User: The target is the bacterial citrate lyase acyl carrier protein.

Target sequence: MVSKIGKASCGTMESSDAYMELEPAASGTQIELQSVVEHQFGDSIRALAAEMLAEEGVENVNLRIVDRGALECTLRARLETLIARAREAGGANA

Starting minibinder: MSEELFEILDEMIKVLGKPPPENFEEKIEESIKLFRELGYDDEAEFLERNIGKITPADFLRFSFFFVYDISESDEKSYKILLEKLKELLKVLAQ

Computed backbone of the complex, before any changes:
Amino acid sequence: MVSKIGKASCGTMESSDAYMELEPAASGTQIELQSVVEHQFGDSIRALAAEMLAEEGVENVNLRIVDRGALECTLRARLETLIARAREAGGANA
Amino acid sequence: MSEELFEILDEMIKVLGKPPPENFEEKIEESIKLFRELGYDDEAEFLERNIGKITPADFLRFSFFFVYDISESDEKSYKILLEKLKELLKVLAQ
């Protein structure tokens, strides 16, 4: 069973937000993070993103996150919207 | 980024996994008032909307990103908020 995923984006580059892009990948999932706090908090942000992708059954994607100080609840909300948009972009009949 | 901000950033990881202190919401309210006094009403409103959802790590990251973002554009507020950030770090990293 293959979940069809198209390119999608969500969020903004504004303070307290995170901009995100999702696209299909040939093999495996990669999570790229840009944040001034990456060294300190990057593992926790990537773990949250990986957990949400797994919960939604999303595999083999490139996820890019540009973090501008988003709260954990903001990150979760943006990821939910992003995944929904990516599924719509990949076609509802996939 | 200034040497002071780099030092703060390295100390912020000590907050990961710590429960909110008893006076946590009081500290958020202090920051809300300070943002309003400095003319940053949007940031104050953001904190007000999220006060029940903010972790100590969220609060420090939010505060750090804001100080980082204004460091060259609003030197007066930068100095005030930098000192507040140092105070918050001491309280939240206990």

All structures and outcomes here come from prediction, and none from binding experiments. What do the binder mutations M1Q, L9Y and Y68W do?

Advisor: Predicted affinity falls sharply, so the starting design remains the reference. There, L9 rests against target V37 and Q40, Y68 meets target V36, and M1 only grazes V36. The larger rings may crowd this patch, but the variant has no reliable placement to show it.

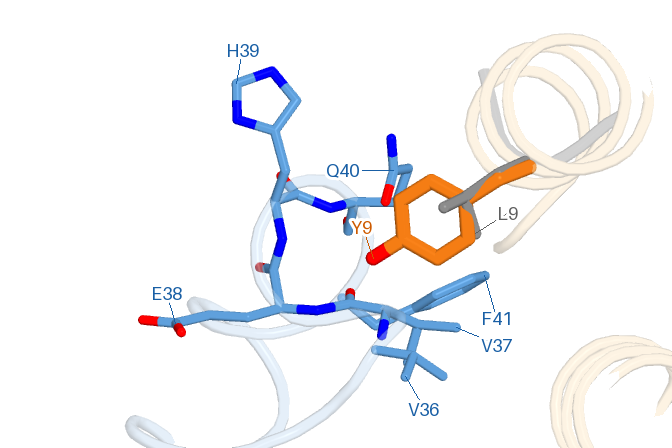
L9Y, overlaid on the earlier pose near target V36, V37, Q40 and F41, with the old side chain gray, the new one orange and target residues blue. Here and below, any dashes link polar atoms that lie close in one sampled model; some don't hold up in repeat predictions, and the text doesn't count them.

User: What about I13E, D58E and F65Y?

Advisor: This design underperforms in silico and is set aside. In the reference, I13 touches target Q40, D58 hydrogen-bonds to the backbone of target E72, and F65 covers target V36, V37 and D67 through G69. The new complex is too uncertain to tell which mutation matters.

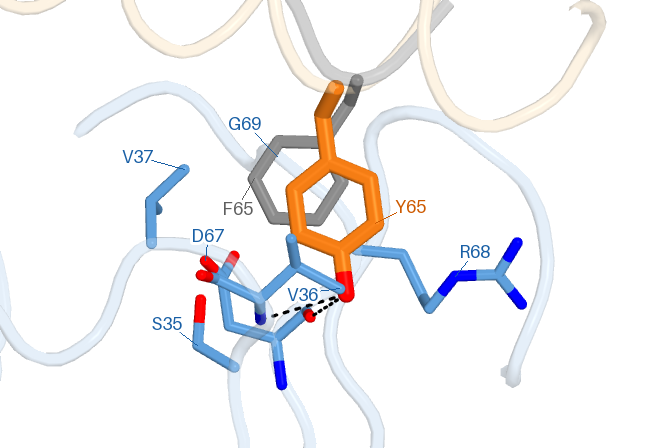
F65Y beside target V36, V37, D67, R68 and G69.

User: And L16K, F65S and K90E?

Advisor: Predicted affinity rises greatly, and this becomes the reference. In a binder loop, K16 keeps leucine's contact with target F41 and adds a hydrogen bond to the target's Q40 backbone. In helix 4, S65 only brushes the surface that phenylalanine covered. Position 90 has no lasting target contact either way.

Binder R61 also gains contact with target V37 and a hydrogen bond to the target's A70 backbone, while binder D10 loses its bond to Q40. Removing the ring may let helix 4 settle differently, but no mutation can be credited alone.

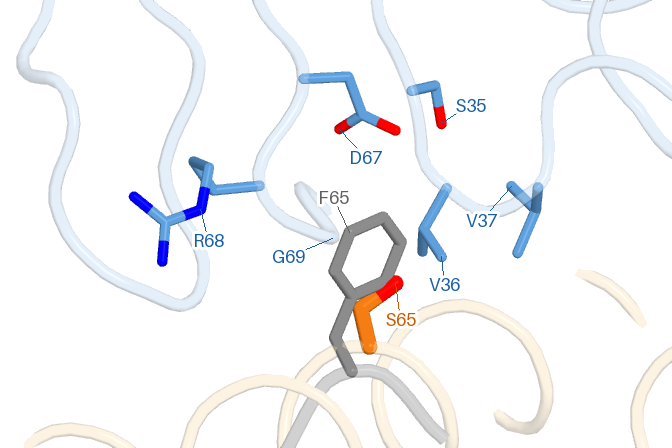
F65S with target V36, V37, D67, R68 and G69.

User: How does R61I fare on that reference?

Advisor: It is strongly disfavored by the calculation and is not kept. Arginine lies along target V37 and F41 and bonds to the A70 backbone, which an isoleucine side chain cannot do. With no dependable pose for the variant, the cause stays open.

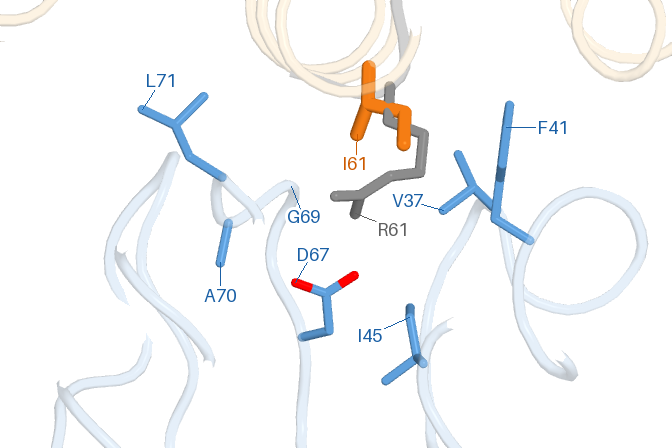
R61I near target V37, F41, G69 and A70.

User: What happens with I54L, D58V and F62L?

Advisor: Predicted affinity is far lower, and the reference stands. All three original residues touch target L71, with F62 also reaching target S16 and D58 bonding to the E72 backbone. Reshaping them together may spoil the fit around L71, though the new contacts cannot be resolved.

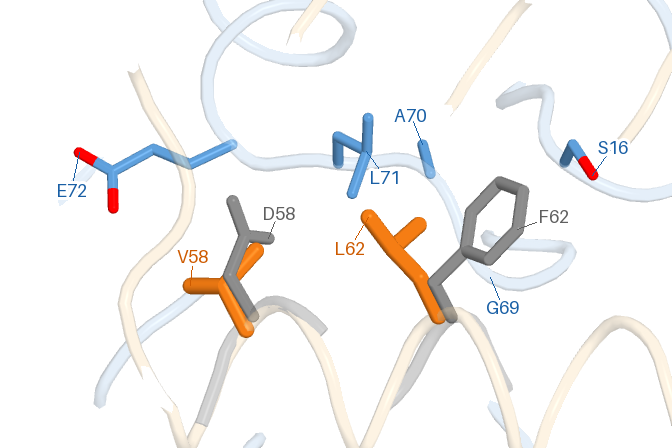
F62L and D58V, overlaid on the earlier pose, with target S16, L71 and E72.

User: Suppose the mutations are M1D, F62T and Y68L.

Advisor: The result is much inferior by the score, so they are discarded. Two aromatic rings go: F62 against target S16 and L71, and Y68 against target V36, which M1 also skims. Smaller side chains might leave gaps, but the model cannot place this variant with confidence.

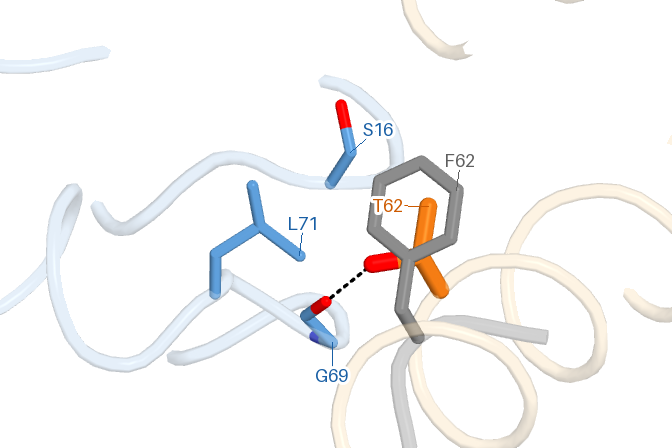
F62T next to target S16, G69 and L71.

User: What does L9K do by itself?

Advisor: Predicted affinity drops steeply, leaving the reference unchanged. K9 still touches target Q40 and gains hydrogen bonds to it and to the target's V36 backbone, but loses leucine's contact with V37. The new bonds apparently do not repay the loss of nonpolar contact and the cost of bringing a charge there.

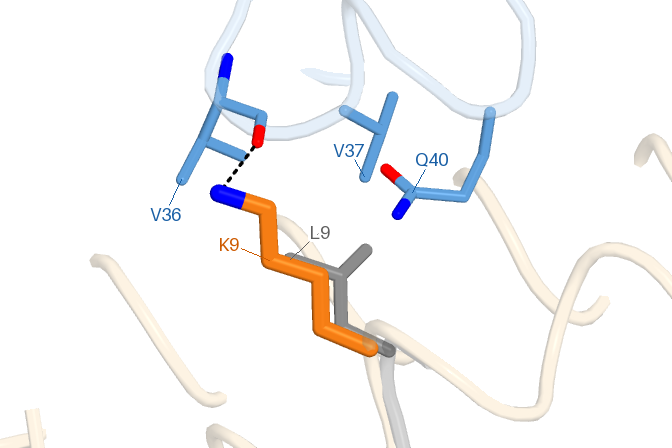
L9K with target V36, V37 and Q40.

User: How about R61I, F64Y and S65Q together?

Advisor: They underperform heavily in silico and are dropped. I61 retains target V37 and F41 and reaches G69, but lacks the A70 bond. Y64 keeps target V36 and loses V37, while Q65 leans on target R68 and G69, which serine hardly reached. Binder F62 also leaves L71, so the cost may be spread around.

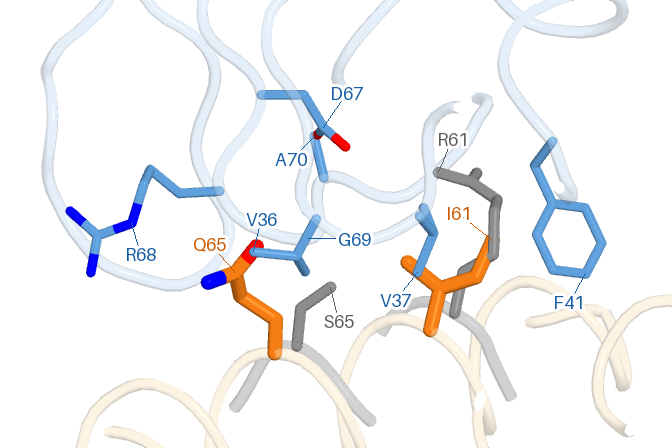
R61I and S65Q among target V36, V37, F41, R68, G69 and A70.

User: And the charge reversal K53D?

Advisor: Predicted affinity is essentially unchanged, and the reference keeps K53. Neither side chain holds a steady target contact from this binder loop, which probably explains why charge matters so little.

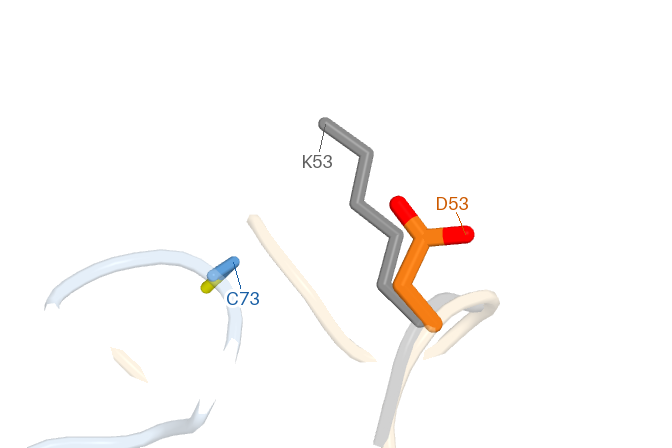
K53D near target C73.

User: What is the effect of D58V alone?

Advisor: The calculation disfavors it by a wide margin, and D58 stays. Aspartate touches target L71 and can accept a hydrogen bond from the E72 backbone. Valine's side chain cannot, a plausible cause, although the variant's pose is unreliable. This mutation could by itself account for the loss seen alongside I54L and F62L.

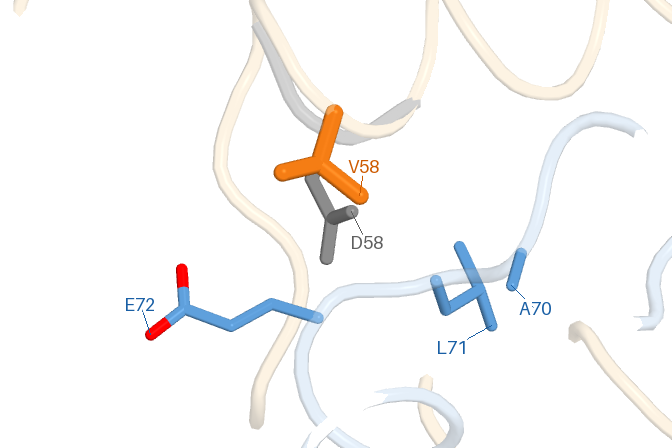
D58V, overlaid on the earlier pose, beside target A70, L71 and E72.

User: What about S65N?

Advisor: Predicted affinity is lower, so serine is retained. Asparagine presses on target R68 and G69, where serine makes only glancing contact. More contact brings no benefit, suggesting that this target loop suits a small neighbor.

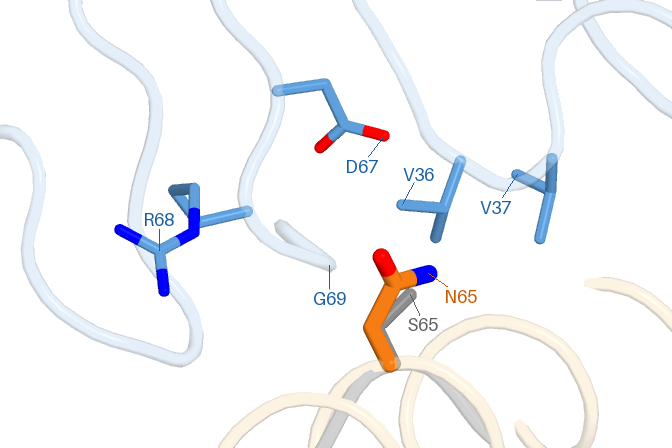
S65N facing target V36, V37, R68 and G69.

User: How does F46I do?

Advisor: It far outperforms the reference in silico and replaces it. In helix 3, phenylalanine touches target S16, whereas isoleucine meets target L71, and binder E43 now hydrogen-bonds to S16. The compact aliphatic side chain seems to suit the leucine while leaving the serine free for a polar partner.

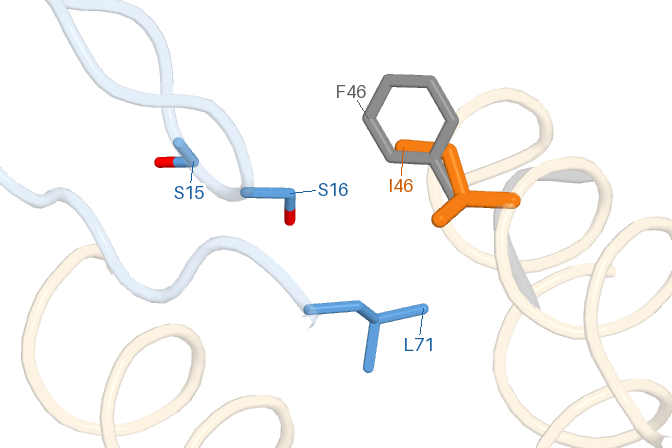
F46I with target S15, S16 and L71.

User: What does R61I do with I46 in place?

Advisor: Predicted affinity holds about level, and the reference keeps R61. Isoleucine preserves the contacts with target V37 and F41 but loses the A70 bond, while binder D10 regains its bond to target Q40. The same mutation is very costly with F46, so the need for arginine appears to depend on the rest of the interface.

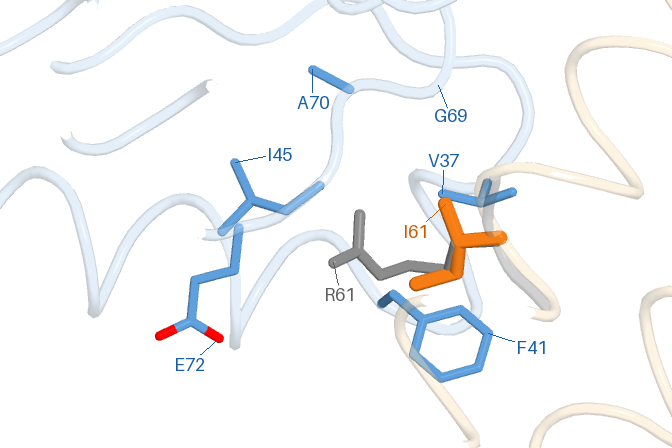
R61I beside target V37, F41 and A70.

User: And K16Y, R61L and F64Y?

Advisor: Predicted affinity falls a long way, and none is adopted. Y16 stays on target F41 but trades the Q40 backbone bond for one to target S44. L61 keeps V37 and F41 without the A70 bond, Y64 loses target V36, and binder E43 releases S16. Since position 61 tolerates isoleucine here, suspicion leans toward the tyrosines, though neither is isolated.

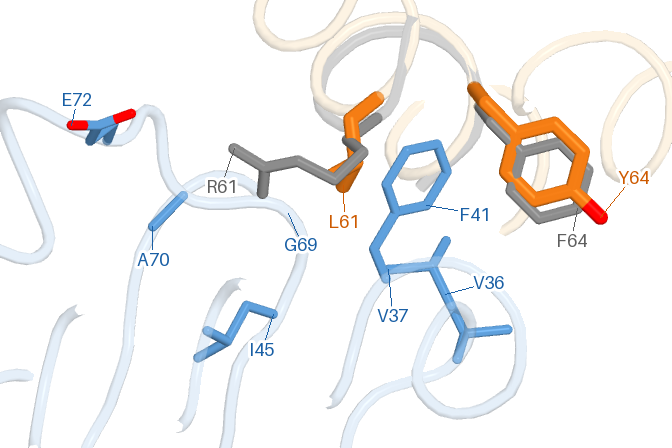
R61L and F64Y near target V36, V37, F41 and A70.

User: What comes of L9K, E43D and S65H?

Advisor: This design is inferior by the score and is not carried forward. K9 again exchanges target V37 for hydrogen bonds, and D43 preserves the bond to target S16. H65 fills serine's space against target V36, R68 and G69, bonding to the G69 backbone, and binder R61 gains a salt bridge with target D67. Despite these additions, the loss fits the earlier costs of lysine at 9 and a larger residue at 65.

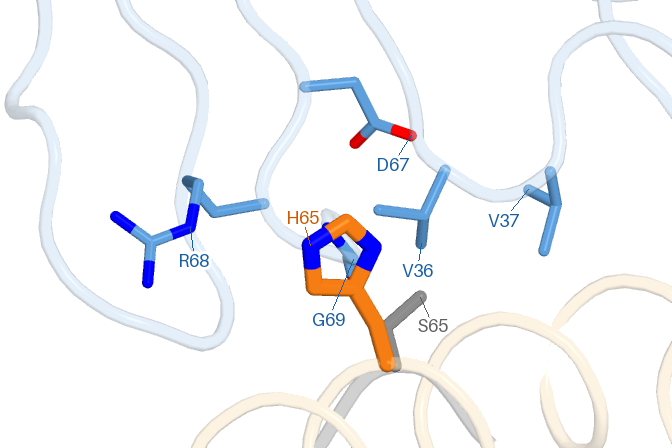
S65H with target V36, R68 and G69.

User: How about K53M?

Advisor: The calculation rates it about the same, so the reference stays. Methionine settles against target C73, which lysine only skims, while binder I13 loses contact with target Q40. The added nonpolar contact yields no net predicted gain.

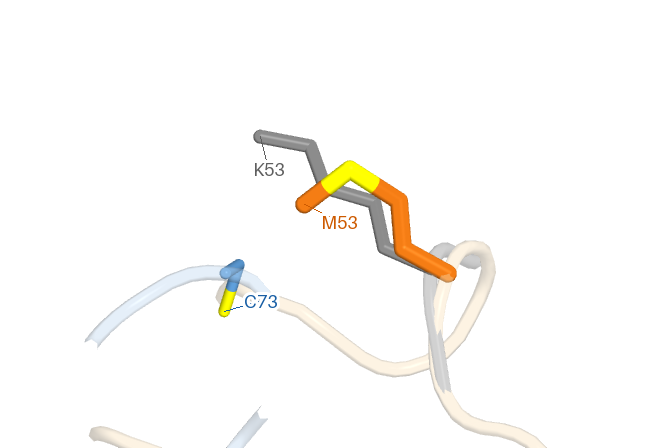
K53M next to target C73.

User: What do L9V, N50D and D58N do?

Advisor: Predicted affinity hardly moves, and the reference is kept. V9 maintains leucine's contacts with target V37 and Q40. D50 and N58 both lose target L71, but D50 still touches target C73 and N58 retains the E72 backbone bond. Binder D10 also bonds to Q40. This suggests that position 58 needs a suitably placed hydrogen-bond acceptor more than a charge.

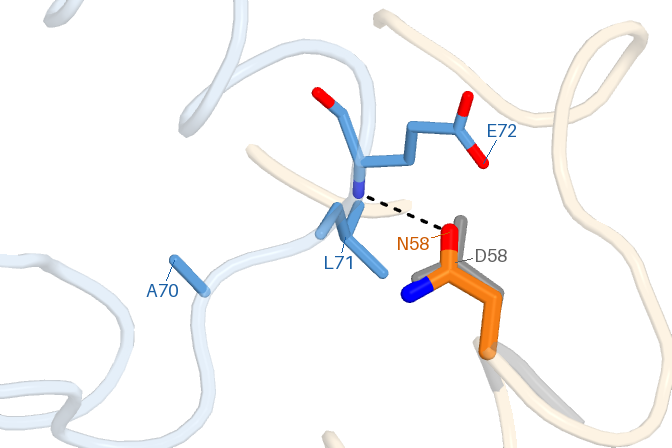
D58N with target A70, L71 and E72.

User: Which design is best overall, and what does this target want from a binder?

Advisor: The best carries L16K, F46I, F65S and K90E. Its predicted affinity is far higher than the start's, and its interface is modelled with confidence.

Final sequence: MSEELFEILDEMIKVKGKPPPENFEEKIEESIKLFRELGYDDEAEILERNIGKITPADFLRFSFSFVYDISESDEKSYKILLEKLKELLEVLAQ

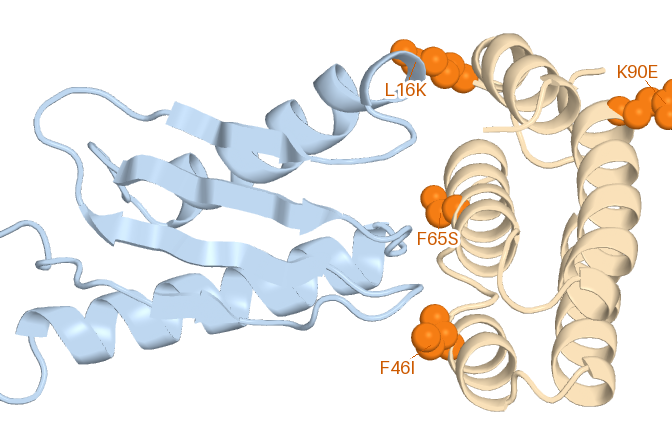
The whole final complex, with the target pale blue, the binder pale orange and side chains that differ from the start as orange spheres.

The predictions favor nonpolar cover on two target patches. Around V36, V37 and F41, the binder supplies L9, M12, F64, Y68 and the stalk of R61. Position 9 suits an aliphatic residue, leucine or apparently valine. Around target L71, it supplies I46, I54 and F62, with isoleucine much preferred to phenylalanine at 46.

Polar links border these patches: binder K16 to the target's Q40 backbone, E43 to target S16, D58 to the target's E72 backbone, and binder D69 to target S15 and R68. Position 58 appears to want a short acceptor, aspartate or asparagine. Position 65 does best with a small serine, position 53 is tolerant, and R61 can give way to isoleucine once I46 is present.

The predictions argue against lysine at 9, valine at 58 and, less firmly, bulk at 65. Replacing F62, F64 or Y68 also fares poorly, though only ever alongside other mutations.